# Reshaping a nanobody against a DUF1805 protein

The target is a protein containing DUF1805, a domain of unknown function, and the sequence shown may be just one domain of it. The site spans a strand near the start of the chain, two helical stretches and neighbouring loops.

Target sequence: MIEKKINFKNGVVTGYEIELPKTKLILARADKGFVMCGFLNILAADKFGEAACVVKGVSTIEDLLSGKIVEVSKSAEDLGVKTEMTGMAALEKFM

Starting nanobody: QVQLQESGGGLVQPGGSLRLSCAASGTDSRLKFMGWYRQAPGKERELVASIDPDGLIAYAESVEGRFTISRDNVKNTLYLQMNSLKPEDTAMYYCRDLIRKSWGQGTQVTVSS

This is the structural model for those sequences.
């Protein structure tokens, strides 16, 4: 399991890579929300009021940062996150 | 279709400074989401700093406060100012376009007491 801390101007992002038998789970979180790989169920995030969003086709934490948001929970939308933003831009909104 | 070429590496004493440059060229050389990576012997490449198209910047914890990423969009050149260098900063440094998934050839930085 890999854990990395990444310093943004306005806060710290913690990234995780968890190896599964065939793939990885990849997530990056800030204070108010997180960006995750395509394993994220956005309906579950909405149910719990989590500010969450999805980047698909990722194999590293850095892929989440540069990748394009394709799904956004309601709470993440309320924080100003939209599809087509980068994961990095979303994490800045989650500070 | 971008080619990336790093320069500015070298041998420096602990506490010293170096400025790395990465020139982008090719048919579409505009800088997009860019980053500096490094790879020490026997280790995986790690992201050191990144800058997105809107100028948002992030740093690895290990270099916070010592390294500064910047870019010149007119010259299509990415920079890494490295201050207060330590022996553990010794590595091959690579420029990467994280959107096009392109790598430069690398430039060696050696910090030796």
């Amino acid at each position: 399991m890999i854990e990395k801390k990444i310093n943004f101007k306005n806060g710290v992002v913690t990234g995780y890579e968890i190896e599964l038998p065939k793939t990885k789970l990849i997530l990056a979180r800030a204070d108010k929300g997180f960006v995750m790989c395509g394993f994220l169920n956005i309906l579950a995030a909405d149910k719990f009021g989590e500010a969450a969003c999805v980047v698909k086709g990722v194999s590293t934490i850095e892929d989440l940062l540069s990748g394009k948001i394709v799904e956004v929970s309601k709470s993440a939308e309320d924080l100003g996150v939209k599809t087509e933003m980068t994961g990095m831009a979303a994490l800045e909104k989650f500070m | 279709q971008v080619q990336l070429q790093e320069s500015g590496g070298g041998l420096v004493q602990p506490g010293g400074s170096l400025r790395l440059s990465c020139a982008a060229s090719g048919t579409d050389s505009r800088l997009k989401f860019m980053g500096w990576y490094r790879q020490a012997p026997g280790k995986e490449r790690e992201l050191v700093a990144s800058i997105d198209p809107d100028g948002l910047i992030a740093y690895a914890e290990s270099v916070e406060g010592r390294f500064t990423i910047s870019r010149d969009n007119v010259k299509n050149t990415l920079y890494l100012q490295m201050n207060s260098l330590k022996p553990e900063d010794t590595a091959m440094y690579y420029c990467r376009d994280l959107i096009r998934k392109s790598w430069g050839q690398g430039t060696q930085v050696t910090v030796s007491s």

Residues are numbered sequentially along each chain, not by an antibody scheme. Every structure here is a model, and every effect on binding is predicted from such models rather than measured. Each step alters the incumbent, the best design so far, and is judged against it.

## Tryptophan in place of Tyr59

The nanobody's Tyr59, in CDR2, makes a backbone-to-backbone hydrogen bond with the target's Asn7. Is tryptophan here an upgrade?

Yes, a predicted upgrade, and it becomes the incumbent. Trp59 keeps that bond and also lies against the target's Asn7, Phe8 and Lys9, while the nanobody's Glu64 goes from touching Asn7 to hydrogen bonding with it. The broader ring probably covers surface that tyrosine leaves bare.

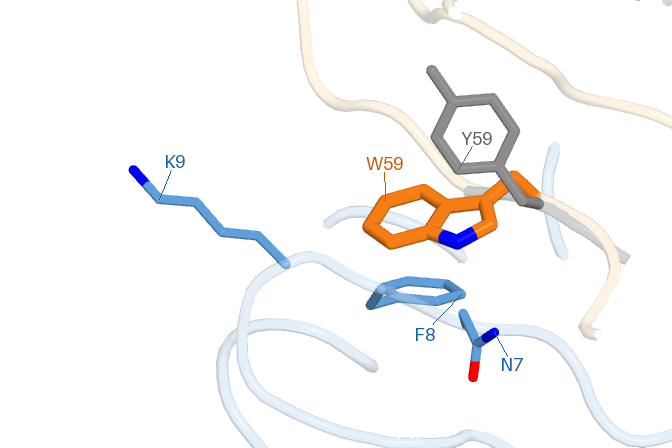
Tryptophan (orange) in place of Tyr59 (gray), with the target's Asn7, Phe8 and Lys9 in blue. Here and below, any dashes link polar atoms that lie close in one sampled model; the text follows the consensus of the predictions, so the two can differ.

## Tyrosine in place of Phe33

Phe33, in CDR1, rests on the target's Leu65, Ser66, Thr86 and Met88. Is binding preserved with tyrosine there?

No, predicted binding falls sharply. The model cannot place the complex with confidence, so there are no contacts to read. Perhaps the added hydroxyl finds neither room nor a partner on this partly greasy patch.

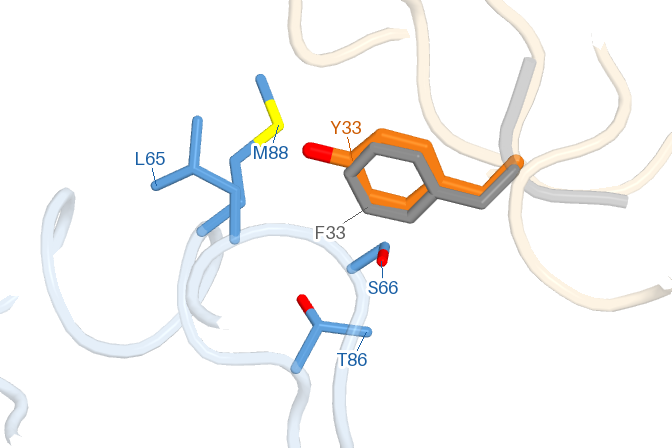
Tyrosine in place of Phe33, with the target's Leu65, Ser66, Thr86 and Met88.

## Methionine in place of Phe33

Phe33 therefore stays on its patch around the target's Leu65 and Met88. Does methionine in its place make a weaker binder?

No, predicted binding is about the same, and the incumbent stands. Met33 reaches Ser66, Thr86 and Met88 but not Leu65, and the nanobody's Leu56 loses the target's Ala89. Nonpolar bulk seems to serve here even without a ring.

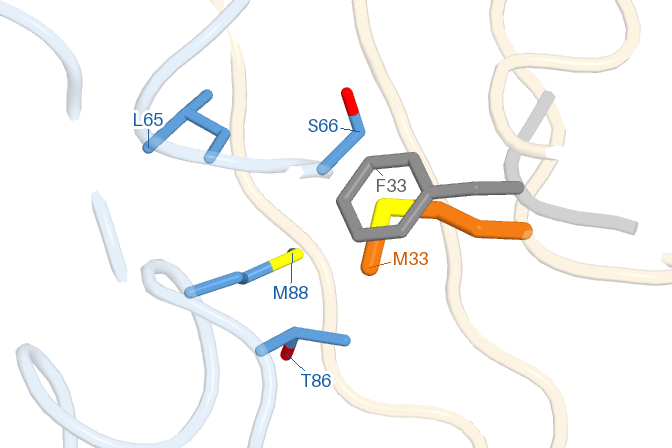
Methionine in place of Phe33, with the target's Leu65, Ser66, Thr86 and Met88.

## Tyrosine in place of Ala58

Ala58, in CDR2, touches the target's Phe8. Does a tyrosine variant bind more tightly or more loosely than the incumbent?

More loosely, the model predicts. Yet Tyr58 meets the target's Ile6, Phe8, Glu62, Leu65 and Met88, and both it and the nanobody's Tyr37 hydrogen bond to Glu62. Only Leu56's contact with the target's Ala89 disappears. The contacts do not explain the decline, though crowding is possible.

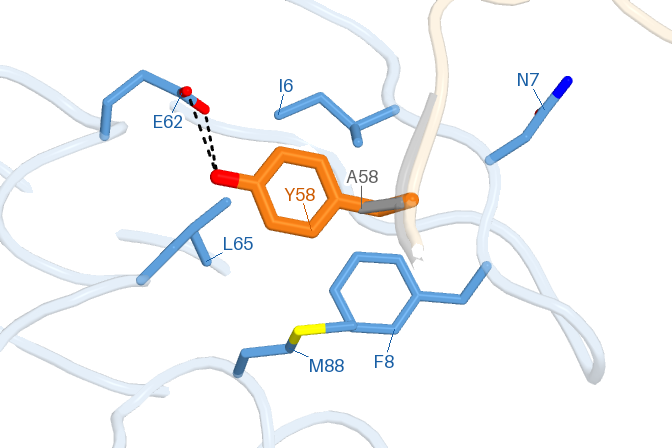
Tyrosine in place of Ala58, with target residues including Ile6, Phe8, Glu62, Leu65 and Met88.

## Arginine in place of Leu56

In the incumbent, Leu56 of CDR2 lies on the target's helical Met88 and Ala89. Is complex formation favoured or disfavoured by arginine here?

Favoured, by prediction, and Arg56 joins Trp59 in the incumbent. It retains both contacts and forms a salt bridge with the target's Glu92, while the nanobody's Ile57 settles against the target's Lys9. Arginine's hydrocarbon stem likely does leucine's job while its positive tip reaches the acid.

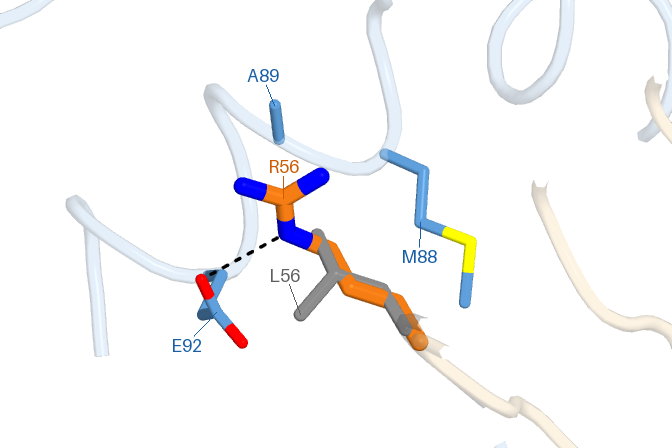
Arginine in place of Leu56, with the target's Met88, Ala89 and Glu92.

## Arginine in place of Phe33

Phe33 still covers the target's Leu65, Ser66, Thr86 and Met88. Is arginine an upgrade at this position?

No, a large predicted downgrade, with no reliable arrangement of the complex to inspect. None of those target residues is acidic, so a positive charge would presumably be buried without compensation.

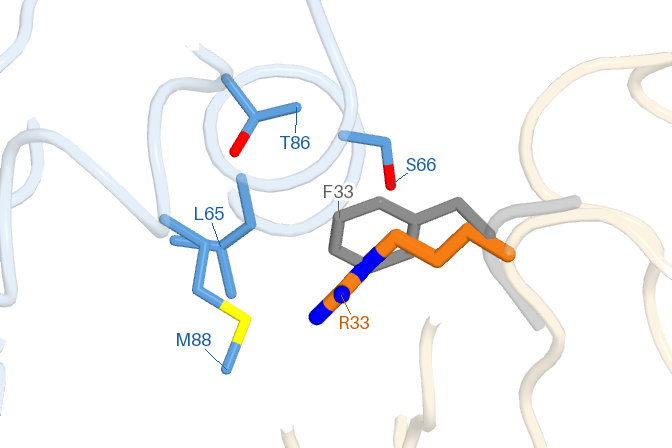
Arginine in place of Phe33, with the target's Leu65, Ser66, Thr86 and Met88.

## Phenylalanine in place of Trp59

Trp59 spreads over the target's Asn7, Phe8 and Lys9. Is binding preserved with phenylalanine?

No, it is reduced in the model. The backbone bond to Asn7 survives, but the ring's packing goes, as do the contacts of the nanobody's Ile57 with Lys9 and Ile99 with the target's Ser66. Its Glu61 gains a backbone bond and packing with the target's Lys5, and Glu64 rests on Asn7, apparently too little to make up for the smaller ring.

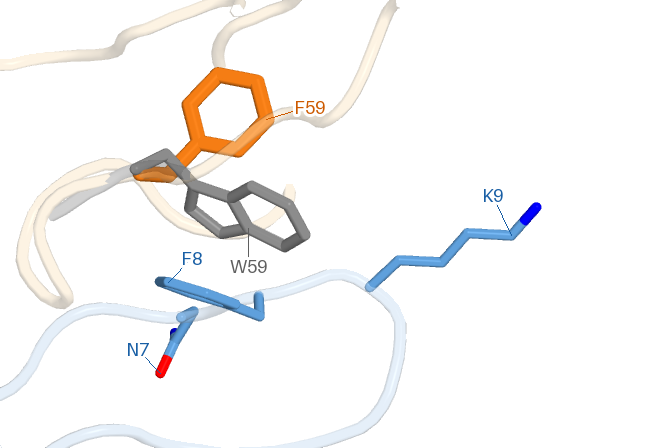
Phenylalanine in place of Trp59, with the target's Asn7, Phe8 and Lys9.

## Valine in place of Ile57

Ile57, in CDR2, leans on the target's Lys9. Does valine make this a weaker binder?

No, computed binding is essentially unchanged, and isoleucine stays. Val57 touches Lys9 too, which suggests that isoleucine's extra carbon contributes little.

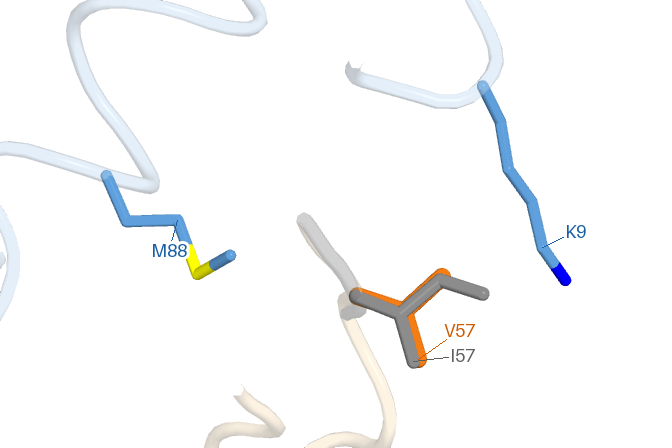
Valine in place of Ile57, with the target's Lys9 and Met88.

## Serine in place of Phe33

Phe33 bridges the target's Leu65 and Ser66 on one side and Thr86 and Met88 on the other. With serine instead, is the hold tighter or looser?

Looser, according to the prediction. Ser33 only grazes Ser66, leaving the patch uncovered. The penalty is milder than with tyrosine or arginine, so an empty space may cost less than an ill-suited polar group pushed into it.

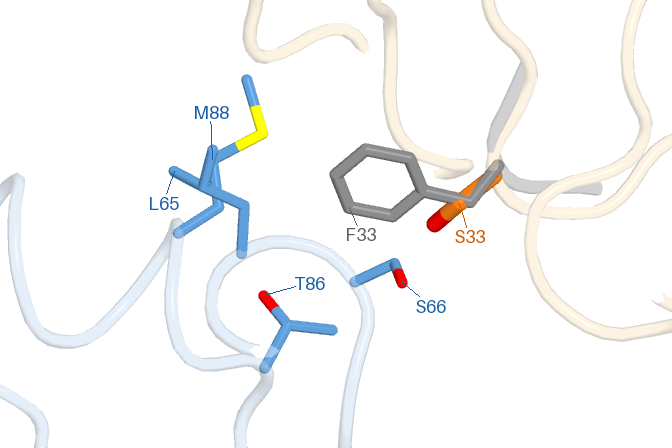
Serine in place of Phe33, with the target's Leu65, Ser66, Thr86 and Met88.

## Serine in place of Arg56

Arg56 runs along the target's Met88 and Ala89 and pairs with Glu92. Does serine here favour or disfavour the complex?

It strongly disfavours it in the model. Ser56 hardly reaches Met88 or Glu92, and the nanobody's Ile57 leaves the target's Lys9. Losing both length and charge probably accounts for the size of the drop.

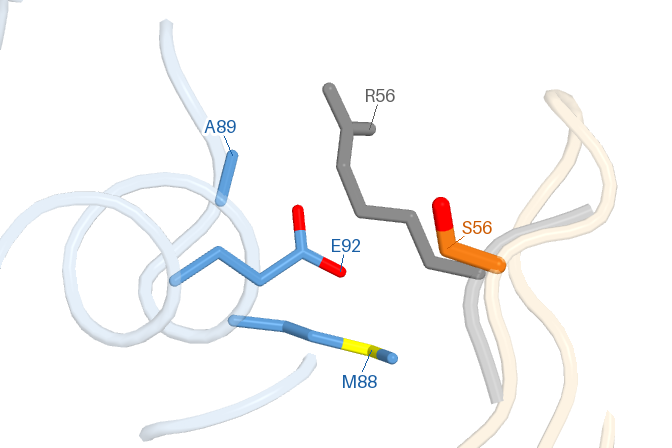
Serine in place of Arg56, with the target's Met88, Ala89 and Glu92.

## Tyrosine in place of Trp59

Trp59 covers the target's Asn7, Phe8 and Lys9, now with Arg56 nearby. Is a return to tyrosine an upgrade?

No, a predicted downgrade. As with phenylalanine, the backbone bond remains while the ring's packing and Ile57's contact with Lys9 vanish. Again the nanobody's Glu61 engages the target's Lys5 and Glu64 rests on Asn7. Ring size, more than the hydroxyl, appears to decide this position.

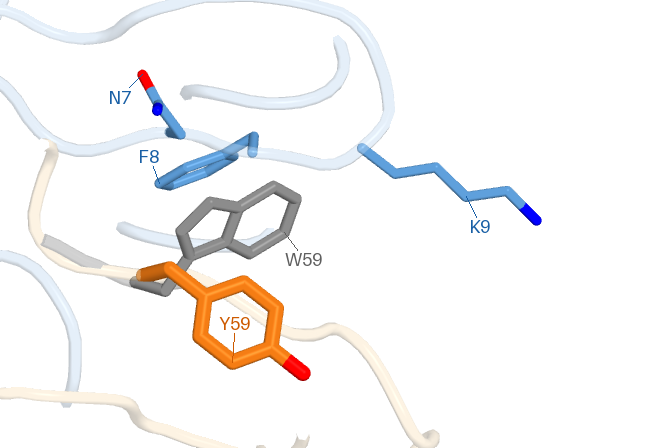
Tyrosine in place of Trp59, with the target's Asn7, Phe8 and Lys9.

## Methionine in place of Ile99

Ile99, in CDR3, sits against the target's Ser66. Is binding preserved in the methionine variant?

Yes, essentially preserved by prediction, and the incumbent remains. Met99 merely brushes the target's Ser66 and Thr86, so close packing here seems to matter little.

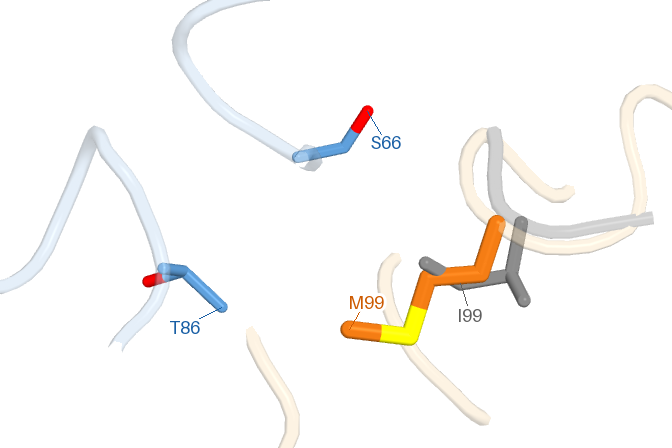
Methionine in place of Ile99, with the target's Ser66 and Thr86.

## Serine in place of Leu98

Leu98, also in CDR3, presses on the same Ser66 of the target. Does serine in its place weaken the binder?

No, it is predicted to strengthen it, and Ser98 enters the incumbent. Ser98 scarcely meets Ser66. The nanobody also loses Ile57's contact with the target's Lys9, Ile99's with Ser66, and a salt bridge from its Lys101 to the target's Asp63. These losses cannot explain the gain; a small polar residue may simply suit this polar edge better.

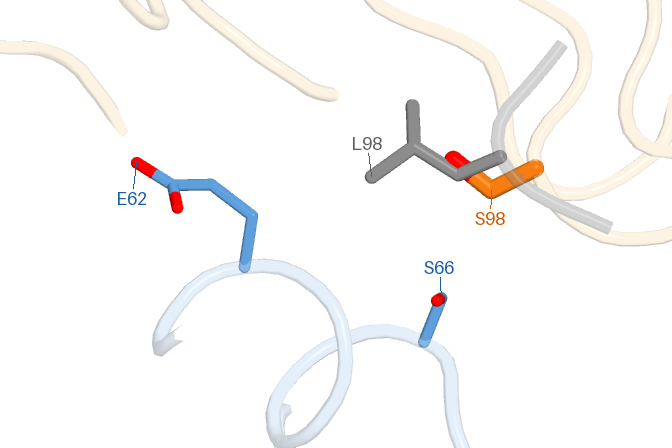
Serine in place of Leu98, with the target's Glu62 and Ser66.

## Tryptophan in place of Ser50

Ser50, in CDR2, is only just within reach of the target's Met88. Does the tryptophan variant bind more tightly or more loosely?

Neither; it is expected to bind about as well, and serine stays. Trp50 lies on the target's Ile6, Glu62 and Leu65. The nanobody's Tyr37 hydrogen bonds to Glu62, Arg96 touches it, and Ile57 regains the target's Lys9. However, Phe33 loses the target's Thr86 and Leu47 loses Glu62, so gains and losses may cancel.

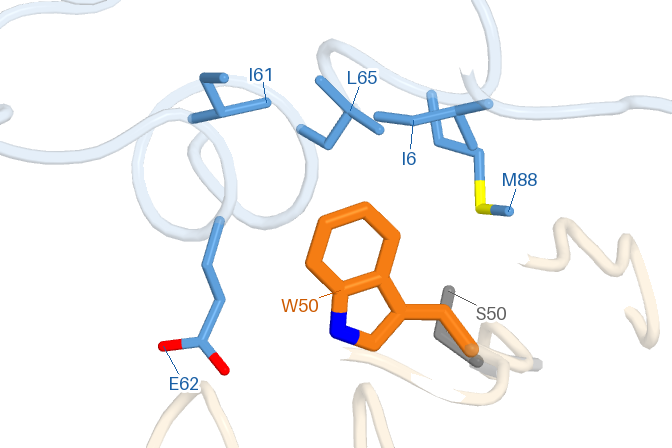
Tryptophan in place of Ser50, with the target's Ile6, Ile61, Glu62, Leu65 and Met88.

## Aspartate in place of Arg56

Arg56 lies along the target's Met88, Ala89 and Glu92, making its salt bridge with Glu92. Is complex formation favoured or disfavoured by aspartate?

Heavily disfavoured, the model says. Asp56 gives up the packing and sets a negative charge near Glu92, probably turning attraction into repulsion.

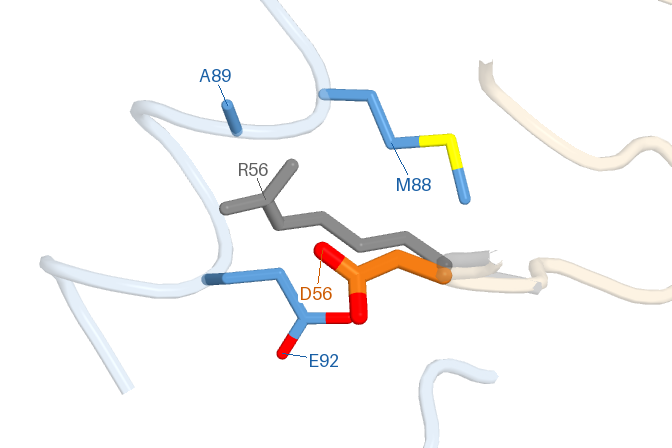
Aspartate in place of Arg56, with the target's Met88, Ala89 and Glu92.

## Glutamine in place of Arg56

Arg56 thus keeps its hold on the target's Met88, Ala89 and Glu92. Is glutamine an upgrade?

No, a predicted downgrade, though a smaller one than serine or aspartate. Gln56 makes only faint contact with Met88 and Glu92. A neutral side chain of middling length avoids repulsion, but seems unable to supply arginine's packing or charge pairing.

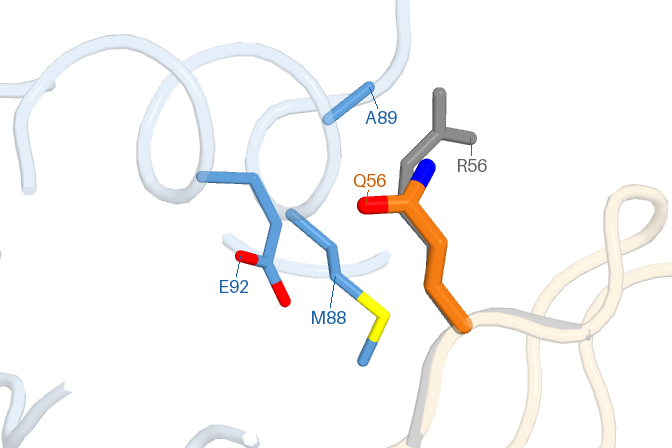
Glutamine in place of Arg56, with the target's Met88, Ala89 and Glu92.

## The resulting design

The best design carries arginine in place of Leu56, tryptophan in place of Tyr59 and serine in place of Leu98. It is predicted to bind far better than the starting nanobody, and its interface is modelled with confidence.

Final sequence: QVQLQESGGGLVQPGGSLRLSCAASGTDSRLKFMGWYRQAPGKERELVASIDPDGRIAWAESVEGRFTISRDNVKNTLYLQMNSLKPEDTAMYYCRDSIRKSWGQGTQVTVSS

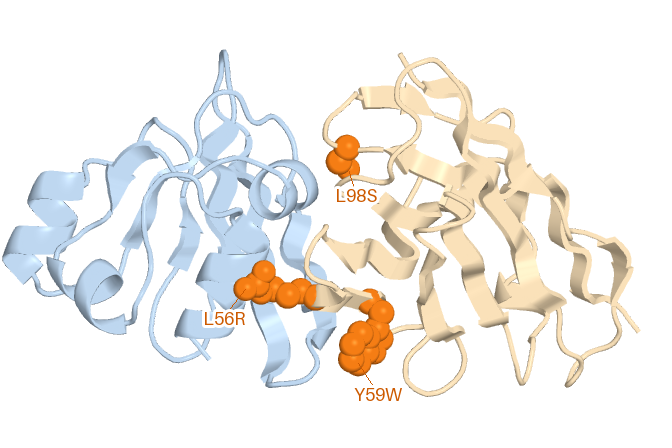
The whole final complex, with the target in pale blue, the nanobody in pale orange and the side chains that differ from the start as orange spheres.

## What this target wants

The predictions favour an interface carried by nanobody positions 33, 56 and 59. Position 33 wants a bulky nonpolar side chain, phenylalanine or methionine, on the patch around the target's Met88. Position 56 wants arginine, long enough to cross Met88 and Ala89 and charged to pair with Glu92. Position 59 wants tryptophan over the target's Asn7, Phe8 and Lys9, alongside the backbone bond to Asn7.

In support, the nanobody's Tyr37 and Leu47 meet the target's Glu62, Asp52 meets Met88, Ala58 meets Phe8, and Glu64 hydrogen bonds to Asn7. Serine is favoured over leucine at 98, while the replacements tried at 50, 57 and 99 make little predicted difference.

The models argue against polar or charged residues at 33, short or acidic ones at 56, smaller rings at 59 and tyrosine at 58. Avoid adding bulk just to collect contacts, since on this surface more contact does not reliably mean better predicted binding.